The target is the YprB ribonuclease H-like domain-containing protein: MKKYEAYLDIETTGLSPIYSDITVIGIYLENKEESILIQLIGKEITSYNLLYIIEKVHTIYTYNGSRFDLPFIHSKLGIDLEKHVLHEDLMYRCWERGLYGGLKKVEEKLGIERKLKEVNGRIAVILWYRYTKHNDYNALNLLLEYNREDVMNLKTLREKLYGF

The starting binder is a nanobody, numbered sequentially along its chain: QGQLVESGGGLVQPGGSLRLSCADAGSSYTAVVVGWYRQAPGKERELVARILFGGDTYYADFVKGRFTISRDNAKSTLYLQMNSLKPEDTAMYYCAKSYSLSFSGGIVYWGQGTRVTVSA

Folding the sequences together gives this model.
């Protein structure tokens, strides 16, 4: 039985799944009773682990996940998420409301705060390298904070788009 | 990520019971895995029990049915009911959480611990 709405965002080592890997899958689950954050990291990113989580989810929400996150997951794990769960890509909901320019620009227009202004996709790759090559757990923590902020901002974005 | 605060430790006779509590104050969401570790003097910290979201539990072999882990989502509180306590259960007990599916997959966040003493 599907019990949760979920917000999903991935971190990768690059934009192409042919030359790159998924480093983090962040999933924030919620219903009326509870809210749960999951971050699958490195070798925990398996089809078994992802399906274990998704089997409990009614709808996943992403930003630009139709063109990035979902195809990337499909390429690396062999899972077509839309065959398992409903998907709403909030980027298109933003476009319908005249909100363009990418997630960070939309956040600015809607007054959604972003604390980690110095971290971006390029820095996220560097943080992953420092963790995997040098056992830099502070780098891992910062990467995980970045992913958490992206995931939690999807929840805030949905709330602002729908007025609740 | 909030702060884990344990309570419920104390001095108890062999065969007695204690209920440990762990509050996760300051976090607006729960971790996907939560659990209890213990560390006796001069020993390494060891897993006692853990629970995953969805309710899947694990107990170390030495527990042998004496302890029960549980979670109260309404209070954001993790519990460890310890029965039939033995002197070898004497240790500092630590609450732990992770946002990875296991304590070995990412960063583990620790409480400060609560002392349990089982005196013969």

All structures here are modeled, so every effect on binding is a prediction rather than a measurement.

What happens if the binder has valine in place of Tyr29 and alanine in place of Tyr109? In CDR1, Tyr29 rests against target Tyr28, Ser35, Leu37 and Met152, while in CDR3, Tyr109 hydrogen-bonds to target Asn141. Computed binding goes down, and the starting design stays. Valine touches target Tyr28, Ile36 and Leu37 but misses Ser35 and Met152, alanine makes no lasting contact, and binder Ile107 leaves the target helix bearing Asn141. Either shortened side chain could be responsible.

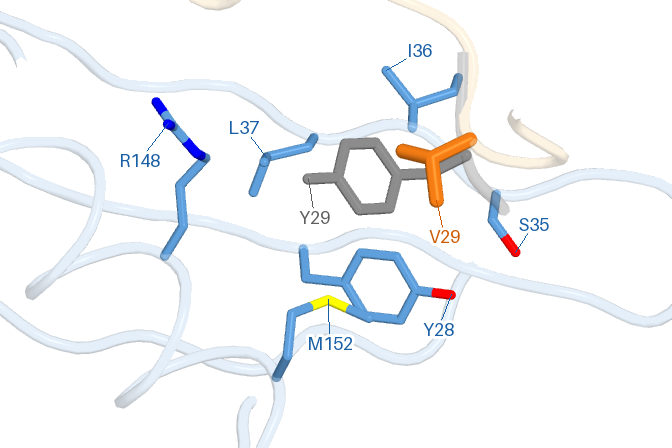
Valine (orange) in place of Tyr29 (gray), with target residues including Tyr28, Leu37 and Met152 in blue. Throughout, dashed lines are the polar contacts of just the one model drawn; the text follows the consensus of the predictions, so the two can differ.

How does the binder fare with phenylalanine in place of Asp56, a CDR2 residue with no lasting target contact? The mutation is computed to be strongly unfavorable and is dropped. The variant cannot be placed reliably on the target, so contacts offer no explanation.

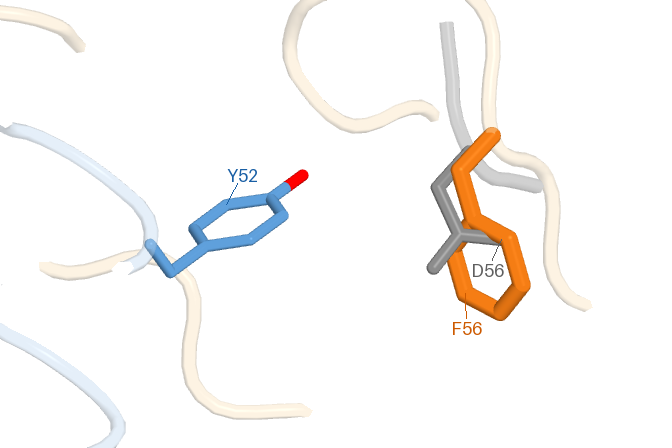
Phenylalanine in place of Asp56, overlaid on the earlier pose near target Tyr52.

What would you expect from isoleucine in place of both Val32 and Val108? Val32 in CDR1 touches target Ile38, while Val108 in CDR3 has no regular partner. This step is predicted to stabilize the complex, and both mutations enter the best design so far. Ile32 keeps the Ile38 contact and adds a backbone hydrogen bond to target Leu37, although binder Phe53 loses target Ile38 and Tyr52. Better pairing with the target strand may help, but neither mutation is tested alone.

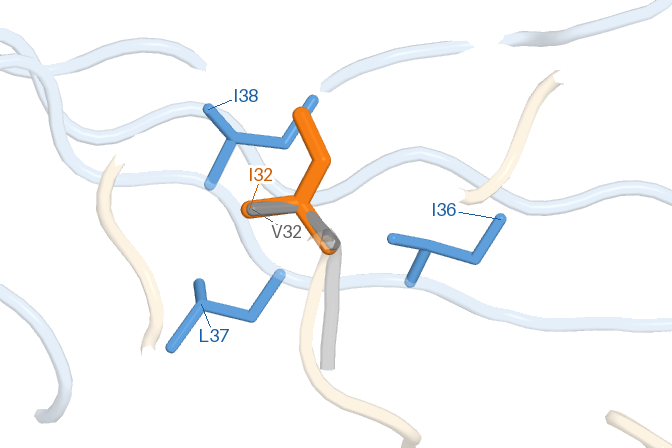
Isoleucine in place of Val32, beside target Ile36, Leu37 and Ile38.

What about isoleucine in place of Thr30, with valine in place of Ile107? Thr30 in CDR1 pairs its backbone with target Ser35 and Leu37 and touches Ile36; Ile107 in CDR3 lies against target Leu140, Asn141 and Leu144. Computed binding goes down sharply, and neither mutation is kept. The new residues retain all those partners, so the contacts leave this loss unexplained.

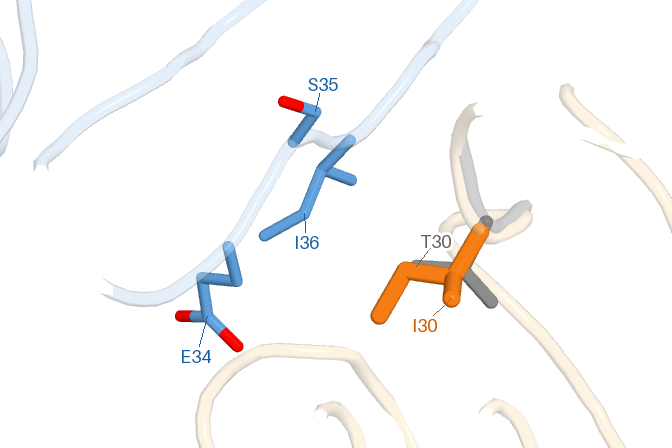
Isoleucine in place of Thr30, with target Glu34, Ser35 and Ile36.

How does CDR3 respond to aspartate in place of Gly105 and arginine in place of Tyr109? Gly105 only grazes target Ile41 and Glu44, and Tyr109 bonds to target Asn141. The pair is predicted to destabilize the complex greatly and is set aside. No dependable pose emerges. Aspartate might repel Glu44, or the tyrosine might be missed, but both ideas are conjecture.

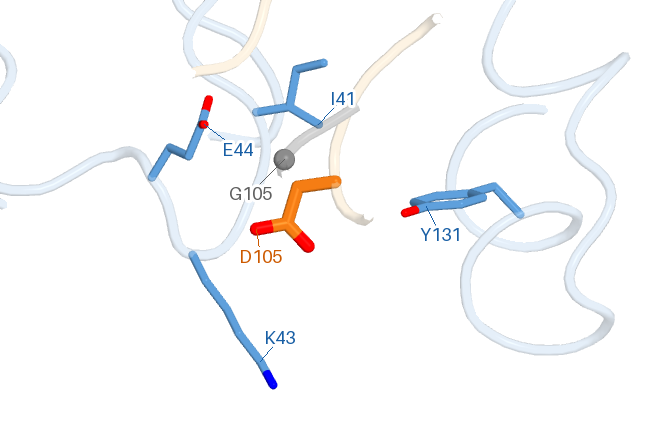
Aspartate in place of Gly105, overlaid on the earlier pose near target Ile41, Lys43 and Glu44.

What follows from alanine in place of Ile32, which touches target Ile38 and bonds to the backbone of Leu37? Computed binding goes up, making this the best design so far. Alanine loses the hydrogen bond but still touches Ile38, and Phe53 in the binder's CDR2 now reaches target Ile38, Tyr52 and Ile53. The smaller side chain probably leaves room for that ring to settle onto this hydrophobic patch.

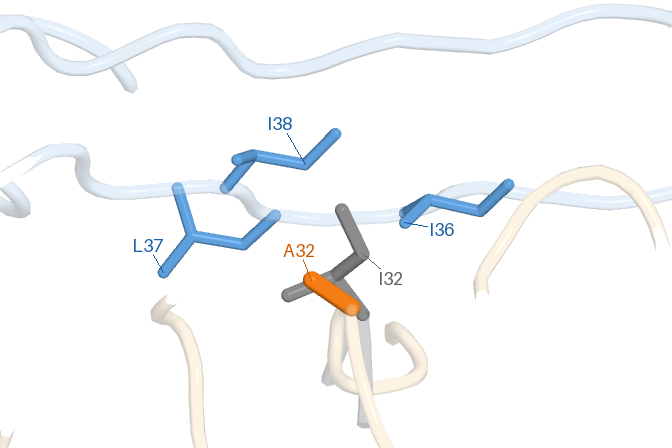
Alanine in place of Ile32, beside target Ile36, Leu37 and Ile38.

Now what if the binder has phenylalanine in place of Ala32 and proline in place of Ile107? Ala32 touches target Ile38, and Ile107 meets target Leu140, Asn141 and Leu144. The step is computed to be favorable, and both mutations join the best design so far. Phe32 spans target Ile36, Ile38 and Tyr52, while proline keeps the same helix contacts. Binder Tyr29 and Thr30 gain target Ile36, and binder Phe53 gives up Ile38. Position 32 may now supply its own ring to the hydrophobic patch, though this step cannot separate its share from proline's.

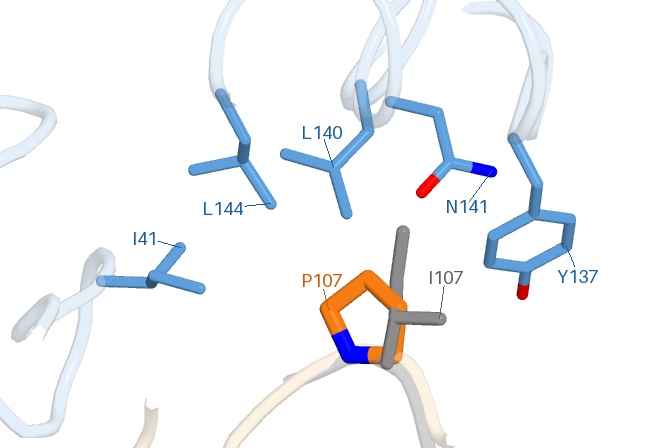
Proline in place of Ile107, with target Leu140, Asn141 and Leu144.

Where does valine in place of Phe32, with isoleucine in place of Pro107, leave the binder? The ring covers target Ile36, Ile38 and Tyr52, and the proline sits on target Leu140, Asn141 and Leu144. Computed binding goes down steeply, so Phe32 and Pro107 stay. Isoleucine keeps the helix contacts, but valine falls short of Tyr52, and binder Tyr29 and Thr30 lose target Ile36. That points toward position 32 without proving it.

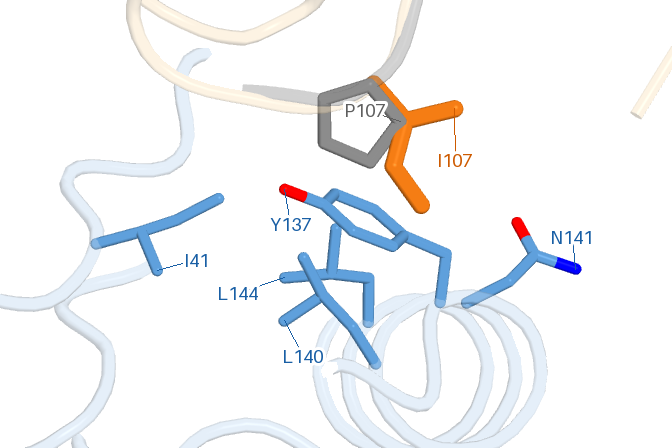
Isoleucine in place of Pro107, with target Leu140, Asn141 and Leu144.

And what does valine in place of Phe32 do alone, starting from the same contacts with target Ile36, Ile38 and Tyr52? It is computed to be strongly unfavorable and is discarded. Valine again holds Ile36 and Ile38 but misses Tyr52, and neighboring CDR1 residues lose contacts. This isolates the value of phenylalanine. Since alanine outperforms isoleucine, size alone is not the rule: a branched side chain may neither cover the patch itself nor let binder Phe53 fit it well.

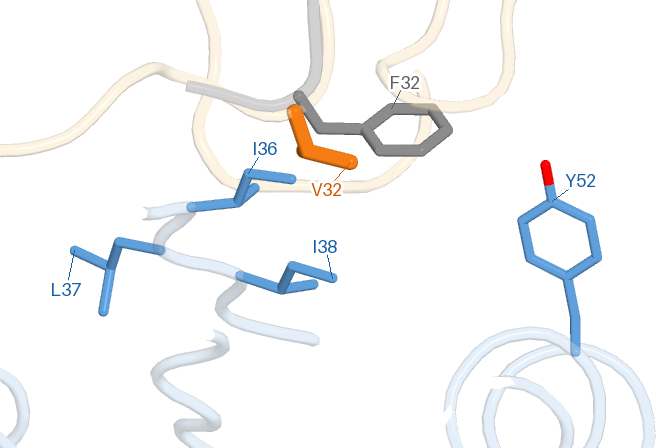
Valine in place of Phe32, with target Ile36, Ile38 and Tyr52.

What comes of isoleucine in place of Ser28 and tryptophan in place of Ala31, both in CDR1? Ser28 makes a backbone hydrogen bond with target Ser35, and Ala31 brushes target Ile36 and Leu37. The mutations are predicted to destabilize the complex severely and are not kept. Modeling yields no trustworthy pose. The added bulk may crowd the loop against the target strand, but either mutation could be the cause.

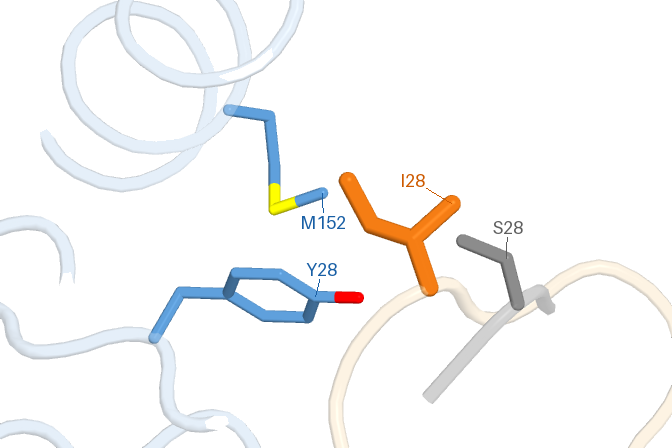
Isoleucine in place of Ser28, overlaid on the earlier pose near target Tyr28 and Met152.

How about leucine in place of Pro107 and glutamate in place of Tyr109? Pro107 contacts target Leu140, Asn141 and Leu144, and Tyr109 now hydrogen-bonds to target Asn141 and Arg148. Computed binding goes far down, and the pair is dropped. Leucine retains only Leu140, and glutamate finds no lasting partner, despite the positive charge of Arg148. Together they appear to loosen the hold of CDR3 on this helix.

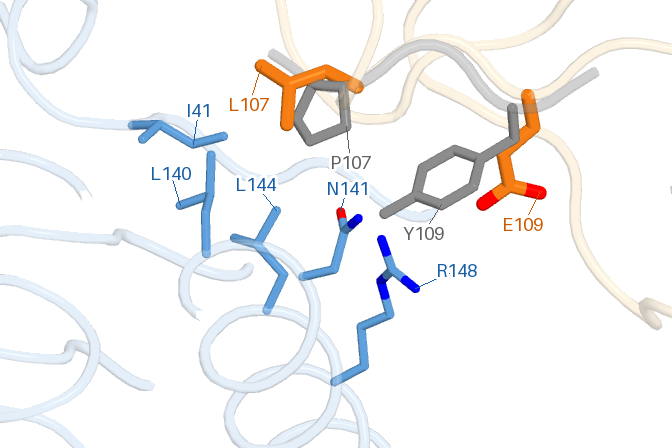
Leucine in place of Pro107 and glutamate in place of Tyr109, with target Leu140, Asn141, Leu144 and Arg148.

What do you make of phenylalanine in place of Tyr99 and methionine in place of Pro107? Tyr99 in CDR3 lies against target Leu37, Gln39 and Arg148 and pairs its backbone with Gln39; Pro107 meets target Leu140, Asn141 and Leu144. Computed binding is essentially unchanged, so the best design so far stands. The new residues preserve these contacts, and methionine adds target Tyr137. The hydroxyl of Tyr99 seems dispensable, unless the two mutations offset each other.

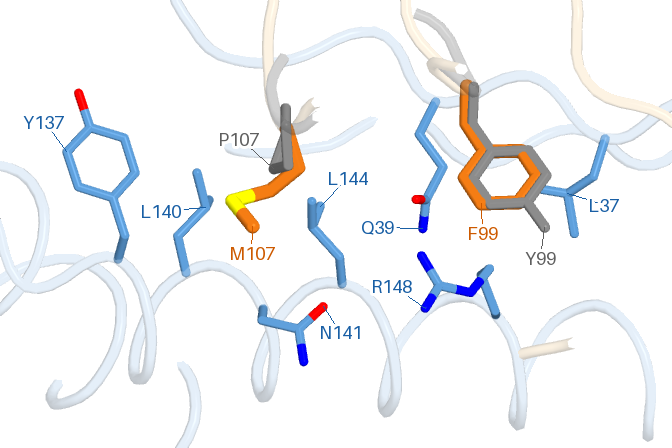
Phenylalanine in place of Tyr99 and methionine in place of Pro107, with target Leu37, Gln39, Tyr137 and Leu144.

What is the effect of methionine in place of Ala31 and tyrosine in place of Gly105? Ala31 lightly touches target Ile36 and Leu37, as Gly105 does target Ile41 and Glu44. The step is computed to be unfavorable and is not carried forward. Methionine still only grazes the strand. Tyrosine leans on Glu44, but binder Leu101 loses target Ile53 and binder Tyr109 loses its bond to target Asn141. Those losses may outweigh the gain.

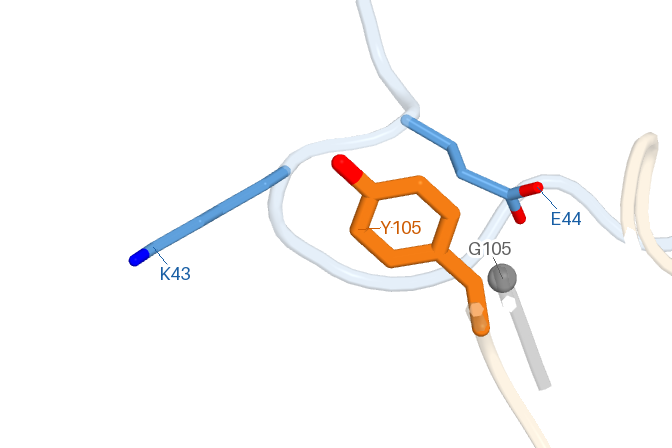
Tyrosine in place of Gly105, with target Lys43 and Glu44.

What happens with threonine in place of Tyr99, which contacts target Leu37, Gln39 and Arg148? This mutation is predicted to destabilize the complex greatly, so tyrosine stays. Threonine keeps the backbone pairing and adds a hydrogen bond to Gln39, but it no longer reaches Arg148, and binder Tyr109 loses its bond to that arginine. Given that phenylalanine keeps this reach, a ring probably serves to bridge the target's strand and helix.

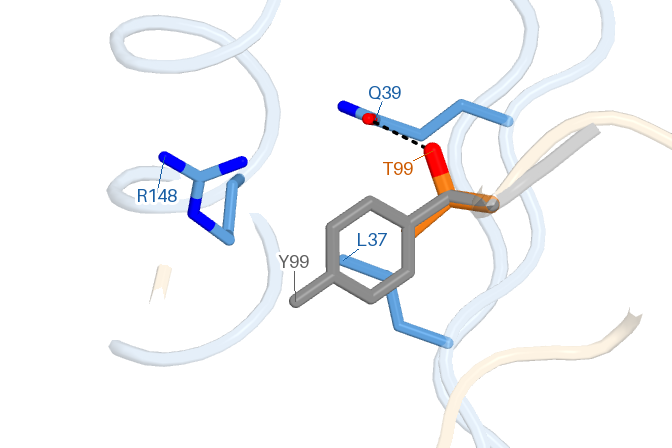
Threonine in place of Tyr99, with target Leu37, Gln39 and Arg148.

How does aspartate in place of Tyr29 fare? The tyrosine now nestles among target Tyr28, Ser35, Ile36, Leu37 and Met152. Computed binding goes down by a wide margin, and the mutation is dropped. Aspartate trades all of these for a salt bridge with target Arg148. The charge pair apparently cannot repay the loss of a broad ring on a largely nonpolar surface, which also fits the earlier result with valine.

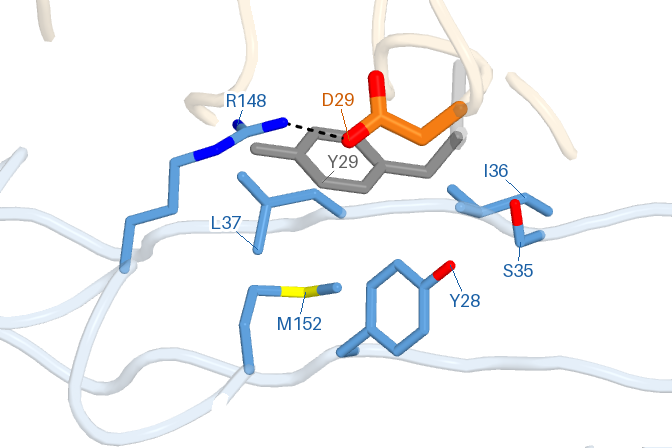
Aspartate in place of Tyr29, with target Tyr28, Leu37, Arg148 and Met152.

What would leucine in place of Thr30 and lysine in place of Tyr109 do? Thr30 pairs with the backbone of target Ser35 and Leu37 and touches Ile36; Tyr109 bonds to target Asn141 and Arg148. The step is computed to be highly unfavorable and is discarded. The binder shifts, with leucine touching target Tyr52 instead of pairing with the strand, and lysine holding no steady contact. Lost strand pairing and a positive charge near Arg148 could each contribute.

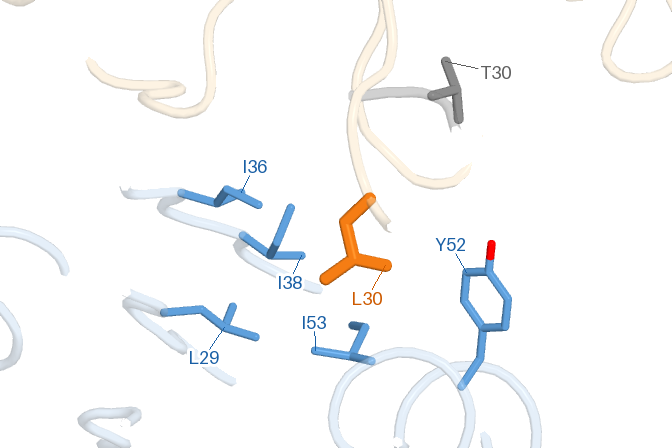
Leucine in place of Thr30, with the earlier binder overlaid on the new pose near target Ile36, Ile38 and Tyr52.

What about threonine in place of Gly105, which just skims target Ile41 and Glu44? Computed binding stays about level, and glycine is retained. Threonine touches and hydrogen-bonds to Glu44, but binder Leu101 loses target Ile53, and the binder's framework Asn73 loses its bond to target Glu34. The gains and losses plausibly cancel.

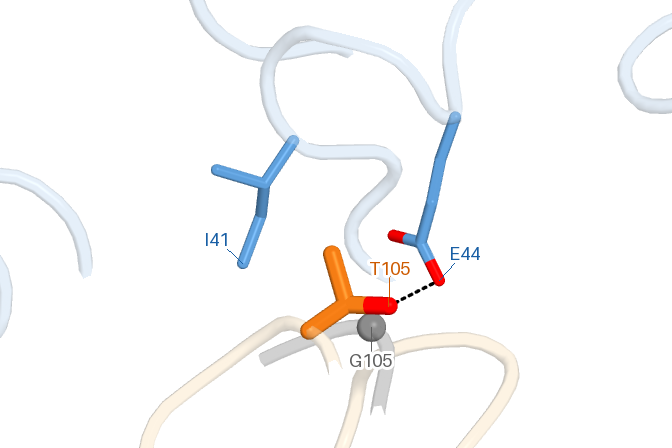
Threonine in place of Gly105, with target Ile41 and Glu44.

The best design overall has phenylalanine in place of Val32, proline in place of Ile107 and isoleucine in place of Val108. Its computed binding is far above that of the start, and its interface is modeled with confidence.

Its sequence is: QGQLVESGGGLVQPGGSLRLSCADAGSSYTAFVVGWYRQAPGKERELVARILFGGDTYYADFVKGRFTISRDNAKSTLYLQMNSLKPEDTAMYYCAKSYSLSFSGGPIYWGQGTRVTVSA

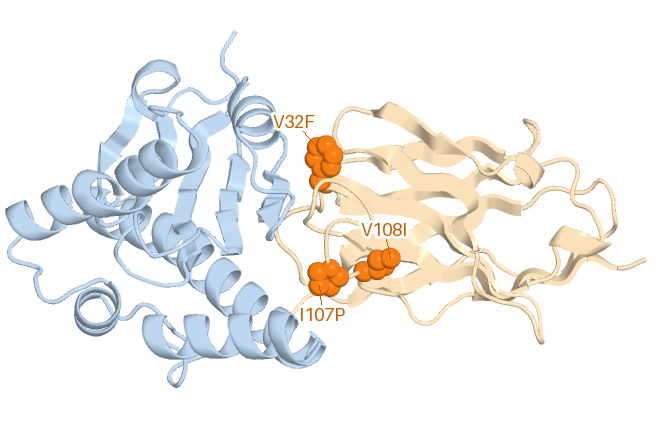
The final complex, with the target pale blue, the binder pale orange and the side chains that differ from the start as orange spheres.

So what does this target want from a binder? The predictions favor backbone pairing along its strand, from binder Thr30 to target Ser35 and Leu37 and from binder Tyr99 to target Gln39, surrounded by aromatic side chains. Single mutations support rings at binder position 29, against target Tyr28 and Met152; at 32, across target Ile36, Ile38 and Tyr52; and at 99, reaching target Arg148.

On the target's helices, the favored design sets binder Leu101 against Asn49 and Ile53, a nonpolar residue at binder position 107 (proline, or perhaps methionine) against Leu140 and Leu144, and binder Tyr109 within bonding reach of Asn141 and Arg148. This evidence is softer, since Leu101 is never varied and positions 107 and 109 change only alongside others. The predictions disfavor trading the rings for short or charged side chains, putting phenylalanine at binder position 56 and, in the pairs tried, replacing Thr30 or enlarging Ser28 and Ala31.